The target is S100-B, a small calcium-binding protein of jawed vertebrates. The site considered here combines helical residues, among them H43, F44, L45, T53, K56, V57, F77, A84, E87 and F88, with the loop from G46 to D50 and the acidic end of the chain.Target sequence: MSELEKAMIAIIEAFHQYSGKEGDKHKLKKSELKELINNELSHFLGEIKDQETVDKVMEALDCDGDAECDFQEFVAFIAMVTAACHEFFEQE

The binder is a nanobody with this starting sequence: QLQLVESGGGLVQAGGSMRLSCAASRNIRFLTTGWHRQAPGKQRELVAKILGQYLRYADSVKGRFTISRDNTKNTVYLQMNSLKVEDTAVYYCAAVDVLTGNRYWGQGTQVTVSS

Predicted starting complex, target first:
């Protein structure tokens, strides 16, 4: 399994680790998304401590308007973070 | 829409210190924020930037300048120490929204370092 394939599996596993805690196992609630970001992405995004920030992230990701984040929306979020990190580290 | 307003520039003697501030019109979480500068007749260059816990500095300012942010005030700071005449420039605050990719610039603040 390639390093890229390992990274893709890690993204999938992170989603299910947090979405499987309660309710619809196929979607992330705001609280689950906040926990995922704080535990898995805090070095890139910082720790989220306020509800306004969680609301803004969910609003940006929630394409179908159900106030939850499905896997496809989560992958789009990961792509946005990755692109921002790529730009941050390549600018001189 | 995001508006960025710089302040704190002015005249300072070489070897002195100065702190620049950049006030944002909204929450600065999930923004790459930073400072650029443009000396007369030169291209704008990166000075420092911050994303989450990651910091980047231009080689010419490492050890002398410190970027920081205060999320409660929606403000980004540039602490400039051991200033040199070469640091004379207009300093611009910049931000990139992580979620949209949109880039924003402030109007700039003049920093003049006299020998």
């Amino acid at each position: 399994m390639s390093e890229l394939e390992k990274a893709m599996i890690a993204i999938i596993e992170a989603f299910h680790q947090y979405s499987g805690k309660e309710g619809d196992k196929h979607k992330l609630k705001k609280s689950e998304l906040k926990e995922l970001i704080n535990n898995e992405l805090s070095h890139f995004l910082g720790e989220i401590k306020d509800q306004e920030t969680v609301d803004k992230v969910m609003e940006a990701l929630d394409c179908d308007g159900d106030a939850e984040c499905d896997f496809q929306e989560f992958v789009a979020f990961i792509a946005m973070v990755t692109a921002a990190c790529h730009e941050f580290f390549e600018q001189e | 829409q995001l508006q960025l307003v710089e302040s704190g520039g002015g005249l300072v003697q070489a070897g002195g210190s100065m702190r620049l501030s950049c006030a944002a019109s909204r929450n600065i979480r999930f923004l790459t924020t930073g400072w650029h500068r443009q000396a007369p007749g030169k291209q704008r260059e990166l000075v420092a930037k911050i994303l989450g816990q990651y910091l980047r500095y231009a080689d010419s300012v490492k050890g002398r300048f410190t970027i920081s942010r205060d999320n409660t005030k929606n403000t980004v700071y540039l602490q400039m120490n051991s200033l040199k005449v070469e640091d004379t420039a207009v300093y611009y605050c910049a931000a990139v929204d992580v979620l949209t990719g949109n880039r924003y610039w402030g109007q700039g603040t003049q920093v003049t370092v006299s020998s």

Numbering runs sequentially along each chain and follows no antibody scheme. All structures and effects on binding are computed predictions, not measurements.

## Mutant 1: G52K

The predicted effect of G52K on binding is unfavorable, and the starting design stays. This CDR2 glycine lies lightly against target H43, F44 and G46. Lysine may be too large there, although the mutant cannot be placed reliably.

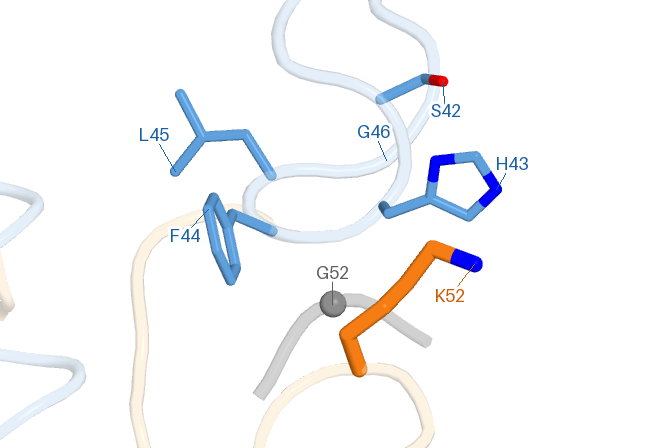
G52K beside target H43, F44 and G46, with the old residue gray, the new one orange and target residues blue. Here and below, any dashes link polar atoms that lie close in one sampled model; the text goes by what most predictions agree on, which may be fewer bonds.

## Mutant 2: R29E+L31Y

R29E+L31Y is expected to bind more avidly and becomes the best design so far. In CDR1, R29 forms a salt bridge with target D50, whereas E29 hydrogen-bonds to target T53 despite the nearby negative charge of D50. Y31 grazes target K56, where leucine has no steady partner. Binder N27 gains hydrogen bonds to target D50 and T53, which may offset the repulsion.

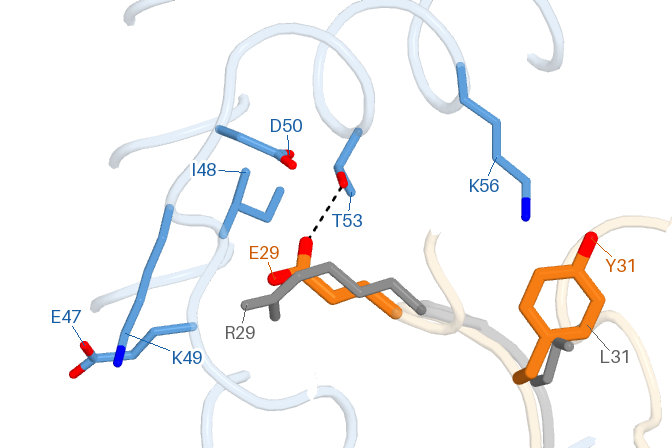
R29E+L31Y with target D50, T53 and K56.

## Mutant 3: G52I+Y54I

G52I+Y54I is predicted to weaken binding greatly and is dropped. Binder Y54 normally rests against target H43, F44, F88 and F89. No dependable pose emerges, so lost aromatic packing and crowding at position 52 both remain conjectures.

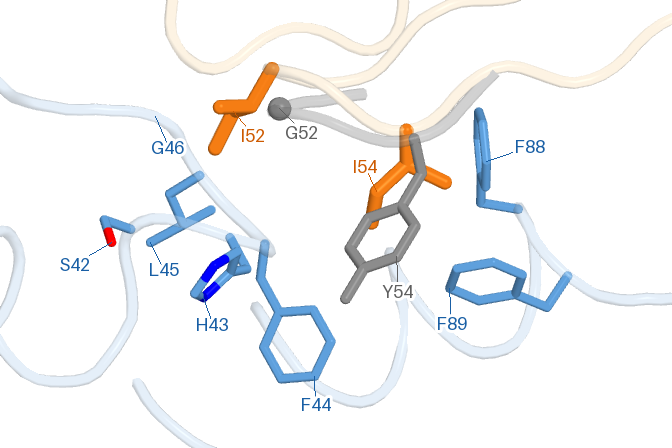
G52I+Y54I laid onto the earlier design's pose, near target H43, F44, F88 and F89.

## Mutant 4: D97E

For modelled binding, D97E is inconsequential, and aspartate stays. The longer glutamate loses the salt bridge from CDR3 to target K56, suggesting that this ion pair contributes little.

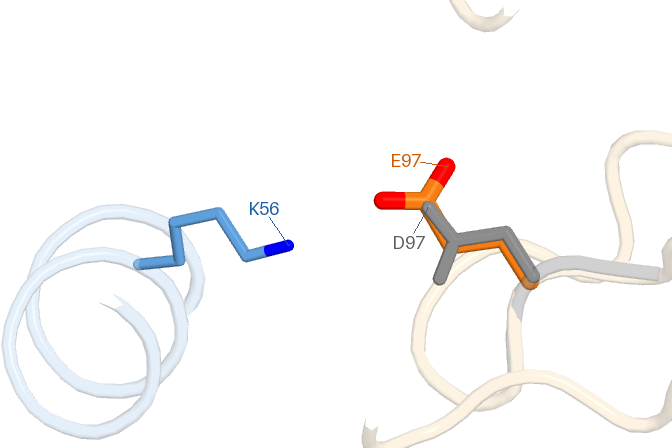
D97E with target K56.

## Mutant 5: E29A+Q53A

The computed effect of E29A+Q53A is essentially null, and neither change is kept. A29 gives up the hydrogen bond to target T53 but also escapes the repulsion from D50. In CDR2, A53 retains the bond to target H43, which joins backbone to backbone and needs no particular side chain.

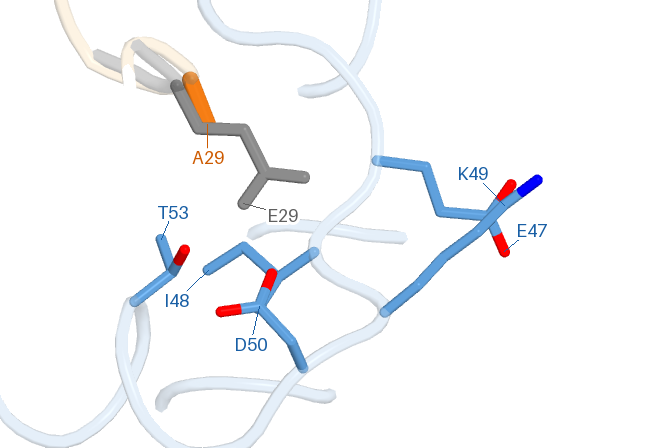
E29A with target D50 and T53.

## Mutant 6: R56W+V98D

R56W+V98D is expected to bind less avidly than the best design so far and is set aside. W56 still touches target F88 but loses arginine's packing and hydrogen bond with F89. In CDR3, D98 brings a charge against the nonpolar target A84. Either change could be responsible.

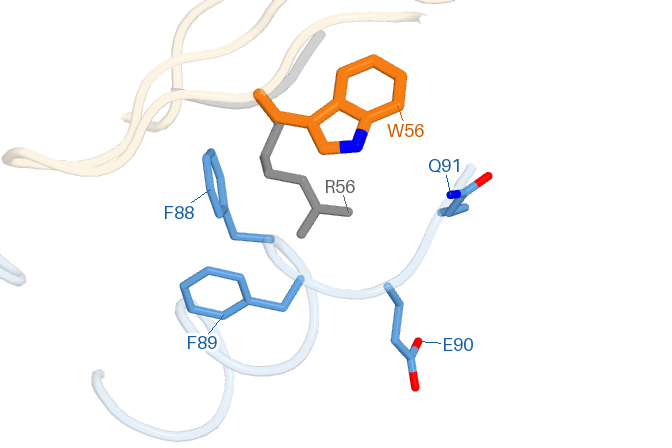
R56W with target F88, F89 and E90.

## Mutant 7: E29R+Q53D

E29R+Q53D is predicted to leave binding about unchanged and is not adopted. R29 recovers its bonds to target D50 and the E47 backbone, while D53 adds a hydrogen bond to target H43. Binder position 29 thus seems to accept either charge.

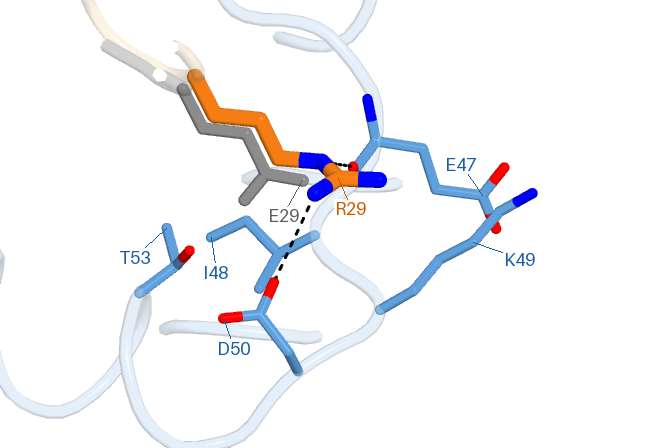
E29R with target E47, D50 and T53.

## Mutant 8: D97L+L99F

For predicted binding, D97L+L99F is very harmful, and it is rejected. L97 cannot form the salt bridge to target K56, and F99 enlarges a leucine that fits against target K56, V57 and F77. Since the bridge appears dispensable in D97E, suspicion falls on the ring, but the mutant's placement is uncertain.

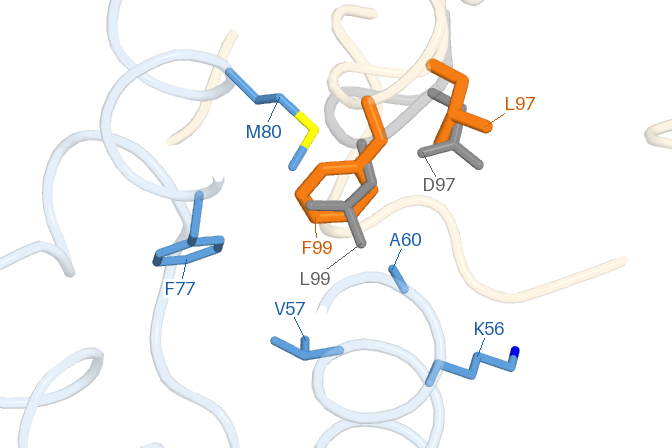
D97L+L99F with target K56, V57 and F77.

## Mutant 9: V98D

The modelled effect of V98D alone is unfavorable, so valine stays. Both side chains touch target A84, but aspartate probably pays to shed water against a nonpolar surface. This change could account for the loss in mutant 6 without any help from R56W.

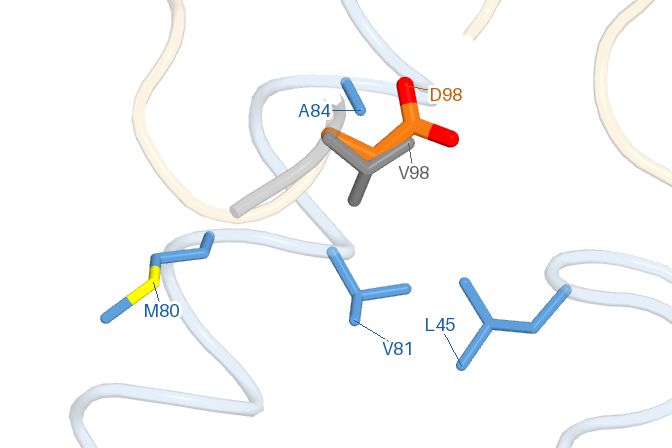
V98D with target L45, V81 and A84.

## Mutant 10: K49V+Y54G

K49V+Y54G is expected to bind less avidly and is discarded. Binder V49 touches target F88 and F89 but lacks lysine's hydrogen bond to the F88 backbone. G54 surrenders tyrosine's aromatic contacts and only brushes target H43. Binder N27 also loses its hydrogen bonds, so the cost may be spread across two loops.

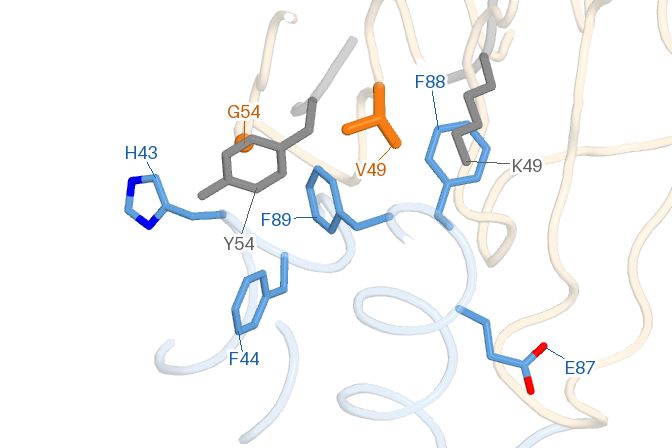
K49V+Y54G with target H43, F44, F88 and F89.

## Mutant 11: R26W+K49R

R26W+K49R is predicted to make little difference and is not retained. In CDR1, W26 loses only faint contacts with target E52 and K56. Binder R49 trades the hydrogen bond to target F88 for a salt bridge with E87, apparently an even exchange.

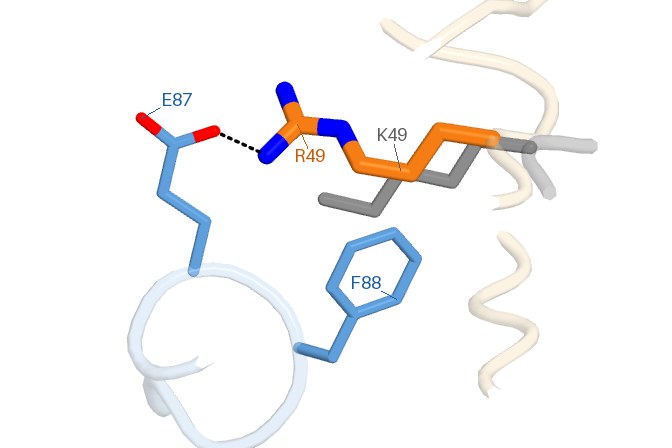
K49R with target E87 and F88.

## Mutant 12: L99Y

For computed binding, L99Y is severely harmful, and leucine remains. As with the mutant containing F99, no reliable pose results. The patch formed by target K56, V57 and F77 probably accommodates a branched aliphatic chain better than a large, rigid ring.

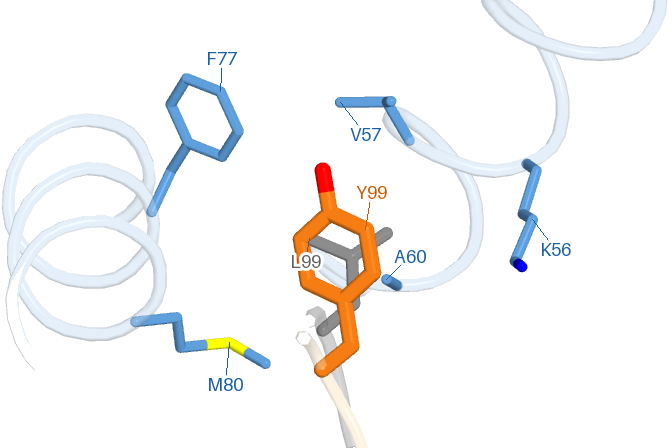
L99Y with target K56, V57, F77 and M80.

## Mutant 13: G52N+Q53A

The predicted effect of G52N+Q53A is unfavorable, and the pair is dropped. N52 reaches target L45 and bonds to the F44 backbone, but A53 loses the backbone bond to target H43. Because A53 keeps that bond in mutant 5, asparagine is the likelier cause, perhaps by displacing the loop.

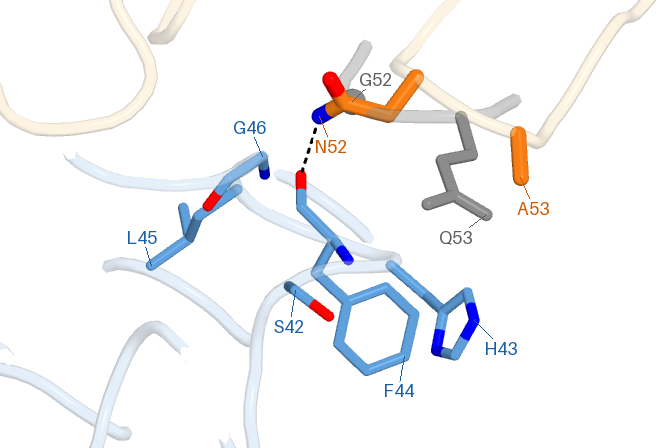
G52N+Q53A with target H43, F44 and L45.

## Mutant 14: F30L+G101R

F30L+G101R is expected to bind far more avidly and becomes the best design so far. In CDR1, L30 keeps target L45, I48 and T53 while relinquishing I37, V57 and F77. Neighboring E29 now touches target I48 and bonds to the backbone of target K49, as though the smaller residue lets the loop settle. In CDR3, R101 forms a salt bridge with target E87, where glycine has no steady contact. The separate contributions are unresolved.

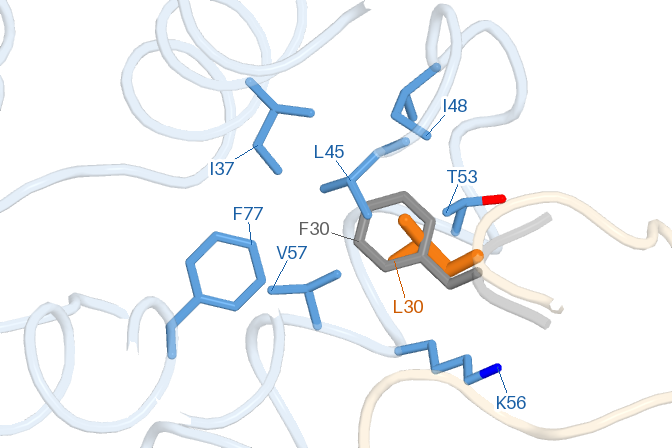
F30L with target I37, L45, I48 and V57.

## Mutant 15: Q53Y

Q53Y is predicted to leave binding much the same, and glutamine stays. Tyrosine loses a hydrogen bond to target H43 but preserves the packing and the backbone pairing, again suggesting that the main chain matters most here.

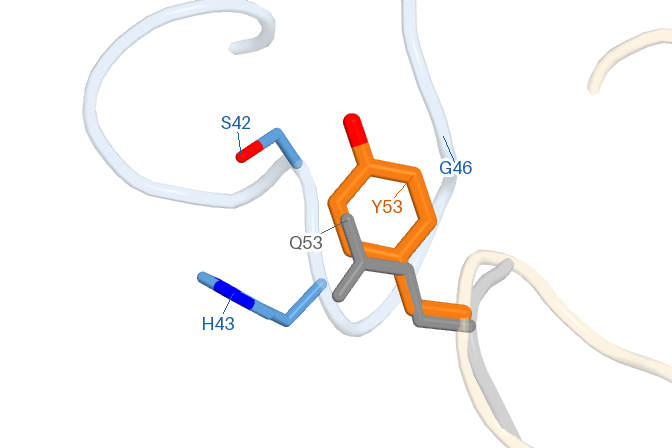
Q53Y with target S42, H43 and G46.

## Mutant 16: R101M

For modelled binding, R101M is inconsequential, and arginine is retained. Methionine lies against target A84 and E87 without a salt bridge, while binder R26 gains one with target E52. A charge at position 101 therefore appears optional.

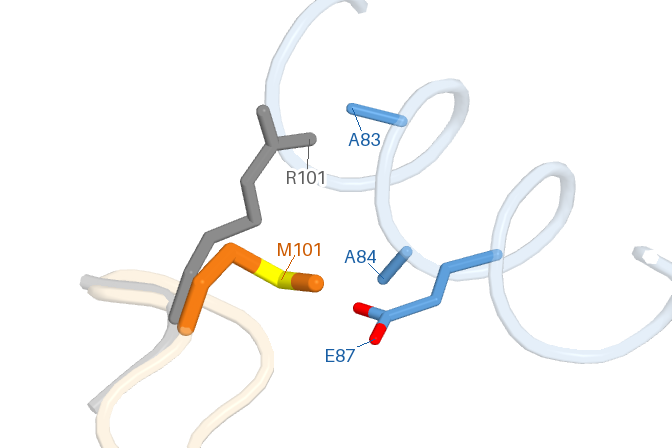
R101M with target A83, A84 and E87.

## Mutant 17: N27Q+G52A

The computed effect of N27Q+G52A is strongly unfavorable, and both changes are rejected. The longer Q27 loses the hydrogen bonds to target D50 and T53, and binder E29 loses its own as well. A52 puts a methyl group against target L45. Both positions may demand an exact fit, though their effects cannot be separated.

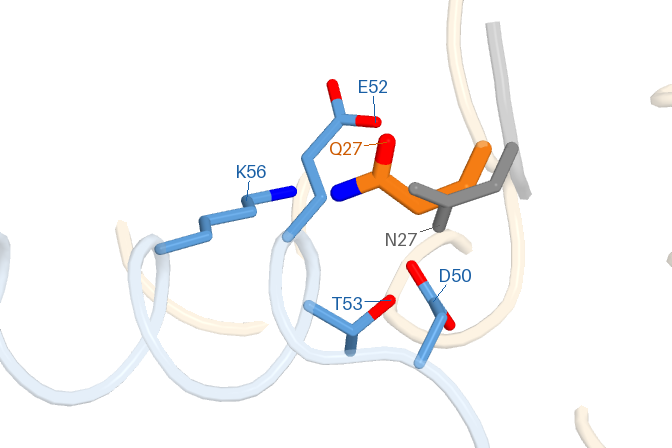
N27Q with target D50, E52 and T53.

## Mutant 18: N27R+L30Y

N27R+L30Y is expected to bind far less avidly and is discarded. R27 replaces asparagine's hydrogen bonds with a salt bridge to target D50, and Y30 extends to target V57. Binder E29, however, loses its hold on the target loop, suggesting that the added bulk unseats CDR1.

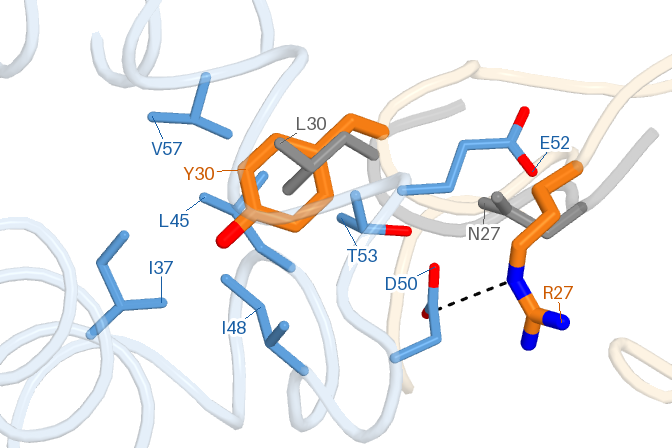
N27R+L30Y with target I48, D50, T53 and V57.

## Mutant 19: L51S

L51S is predicted to strengthen binding and is carried forward. This CDR2 serine keeps leucine's contact with target F88, and also touches F44 and hydrogen-bonds to its backbone. Binder G52 gains a backbone bond to F44 and binder T32 packs against it, so the small polar residue probably allows a closer approach.

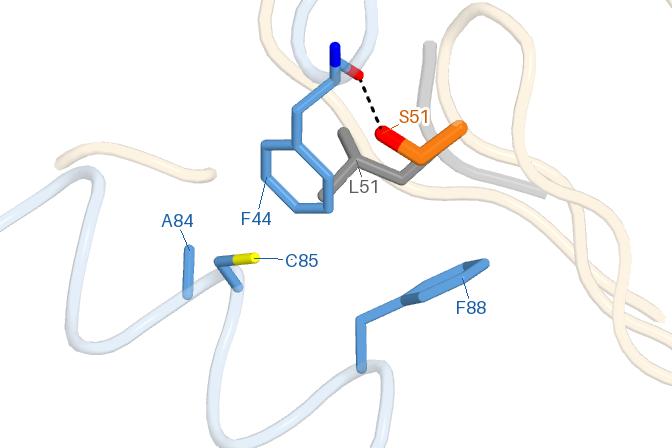
L51S with target F44, C85 and F88.

## What the target asks of a binder

The best design overall carries R29E+F30L+L31Y+L51S+G101R and is predicted to bind far better than the start, with a confidently modelled interface.

Final sequence: QLQLVESGGGLVQAGGSMRLSCAASRNIELYTTGWHRQAPGKQRELVAKISGQYLRYADSVKGRFTISRDNTKNTVYLQMNSLKVEDTAVYYCAAVDVLTRNRYWGQGTQVTVSS

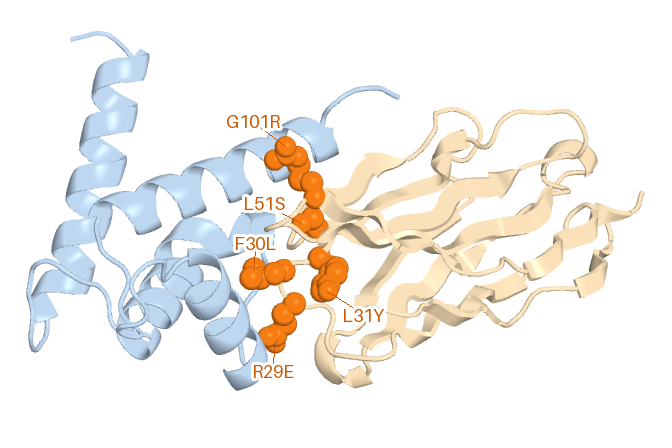
The final complex, with the target pale blue, the binder pale orange and side chains that differ from the start as orange spheres.

The predictions favor moderately sized hydrophobic side chains flanked by closely fitted hydrogen bonds. In CDR1, this means leucine at 30 against target L45 and I48, and asparagine at 27 bonding to target D50 and T53. In CDR2, it means serine at 51 and glycine at 52 along the backbone of target F44, while binder K49, Y54 and R56 cover target F88 and its neighbors. In CDR3, aliphatic V98 and L99 suit the helical surface around target A84, V57 and F77.

Binder positions 29, 53, 97 and 101 tolerate some variation. The predictions argue against a negative charge at 98, an aromatic ring at 99 and any side chain at 52, although only lysine is tested there alone. On the weaker evidence of paired changes, they also disfavor lengthening residue 27, enlarging residue 30 or removing the ring at 54.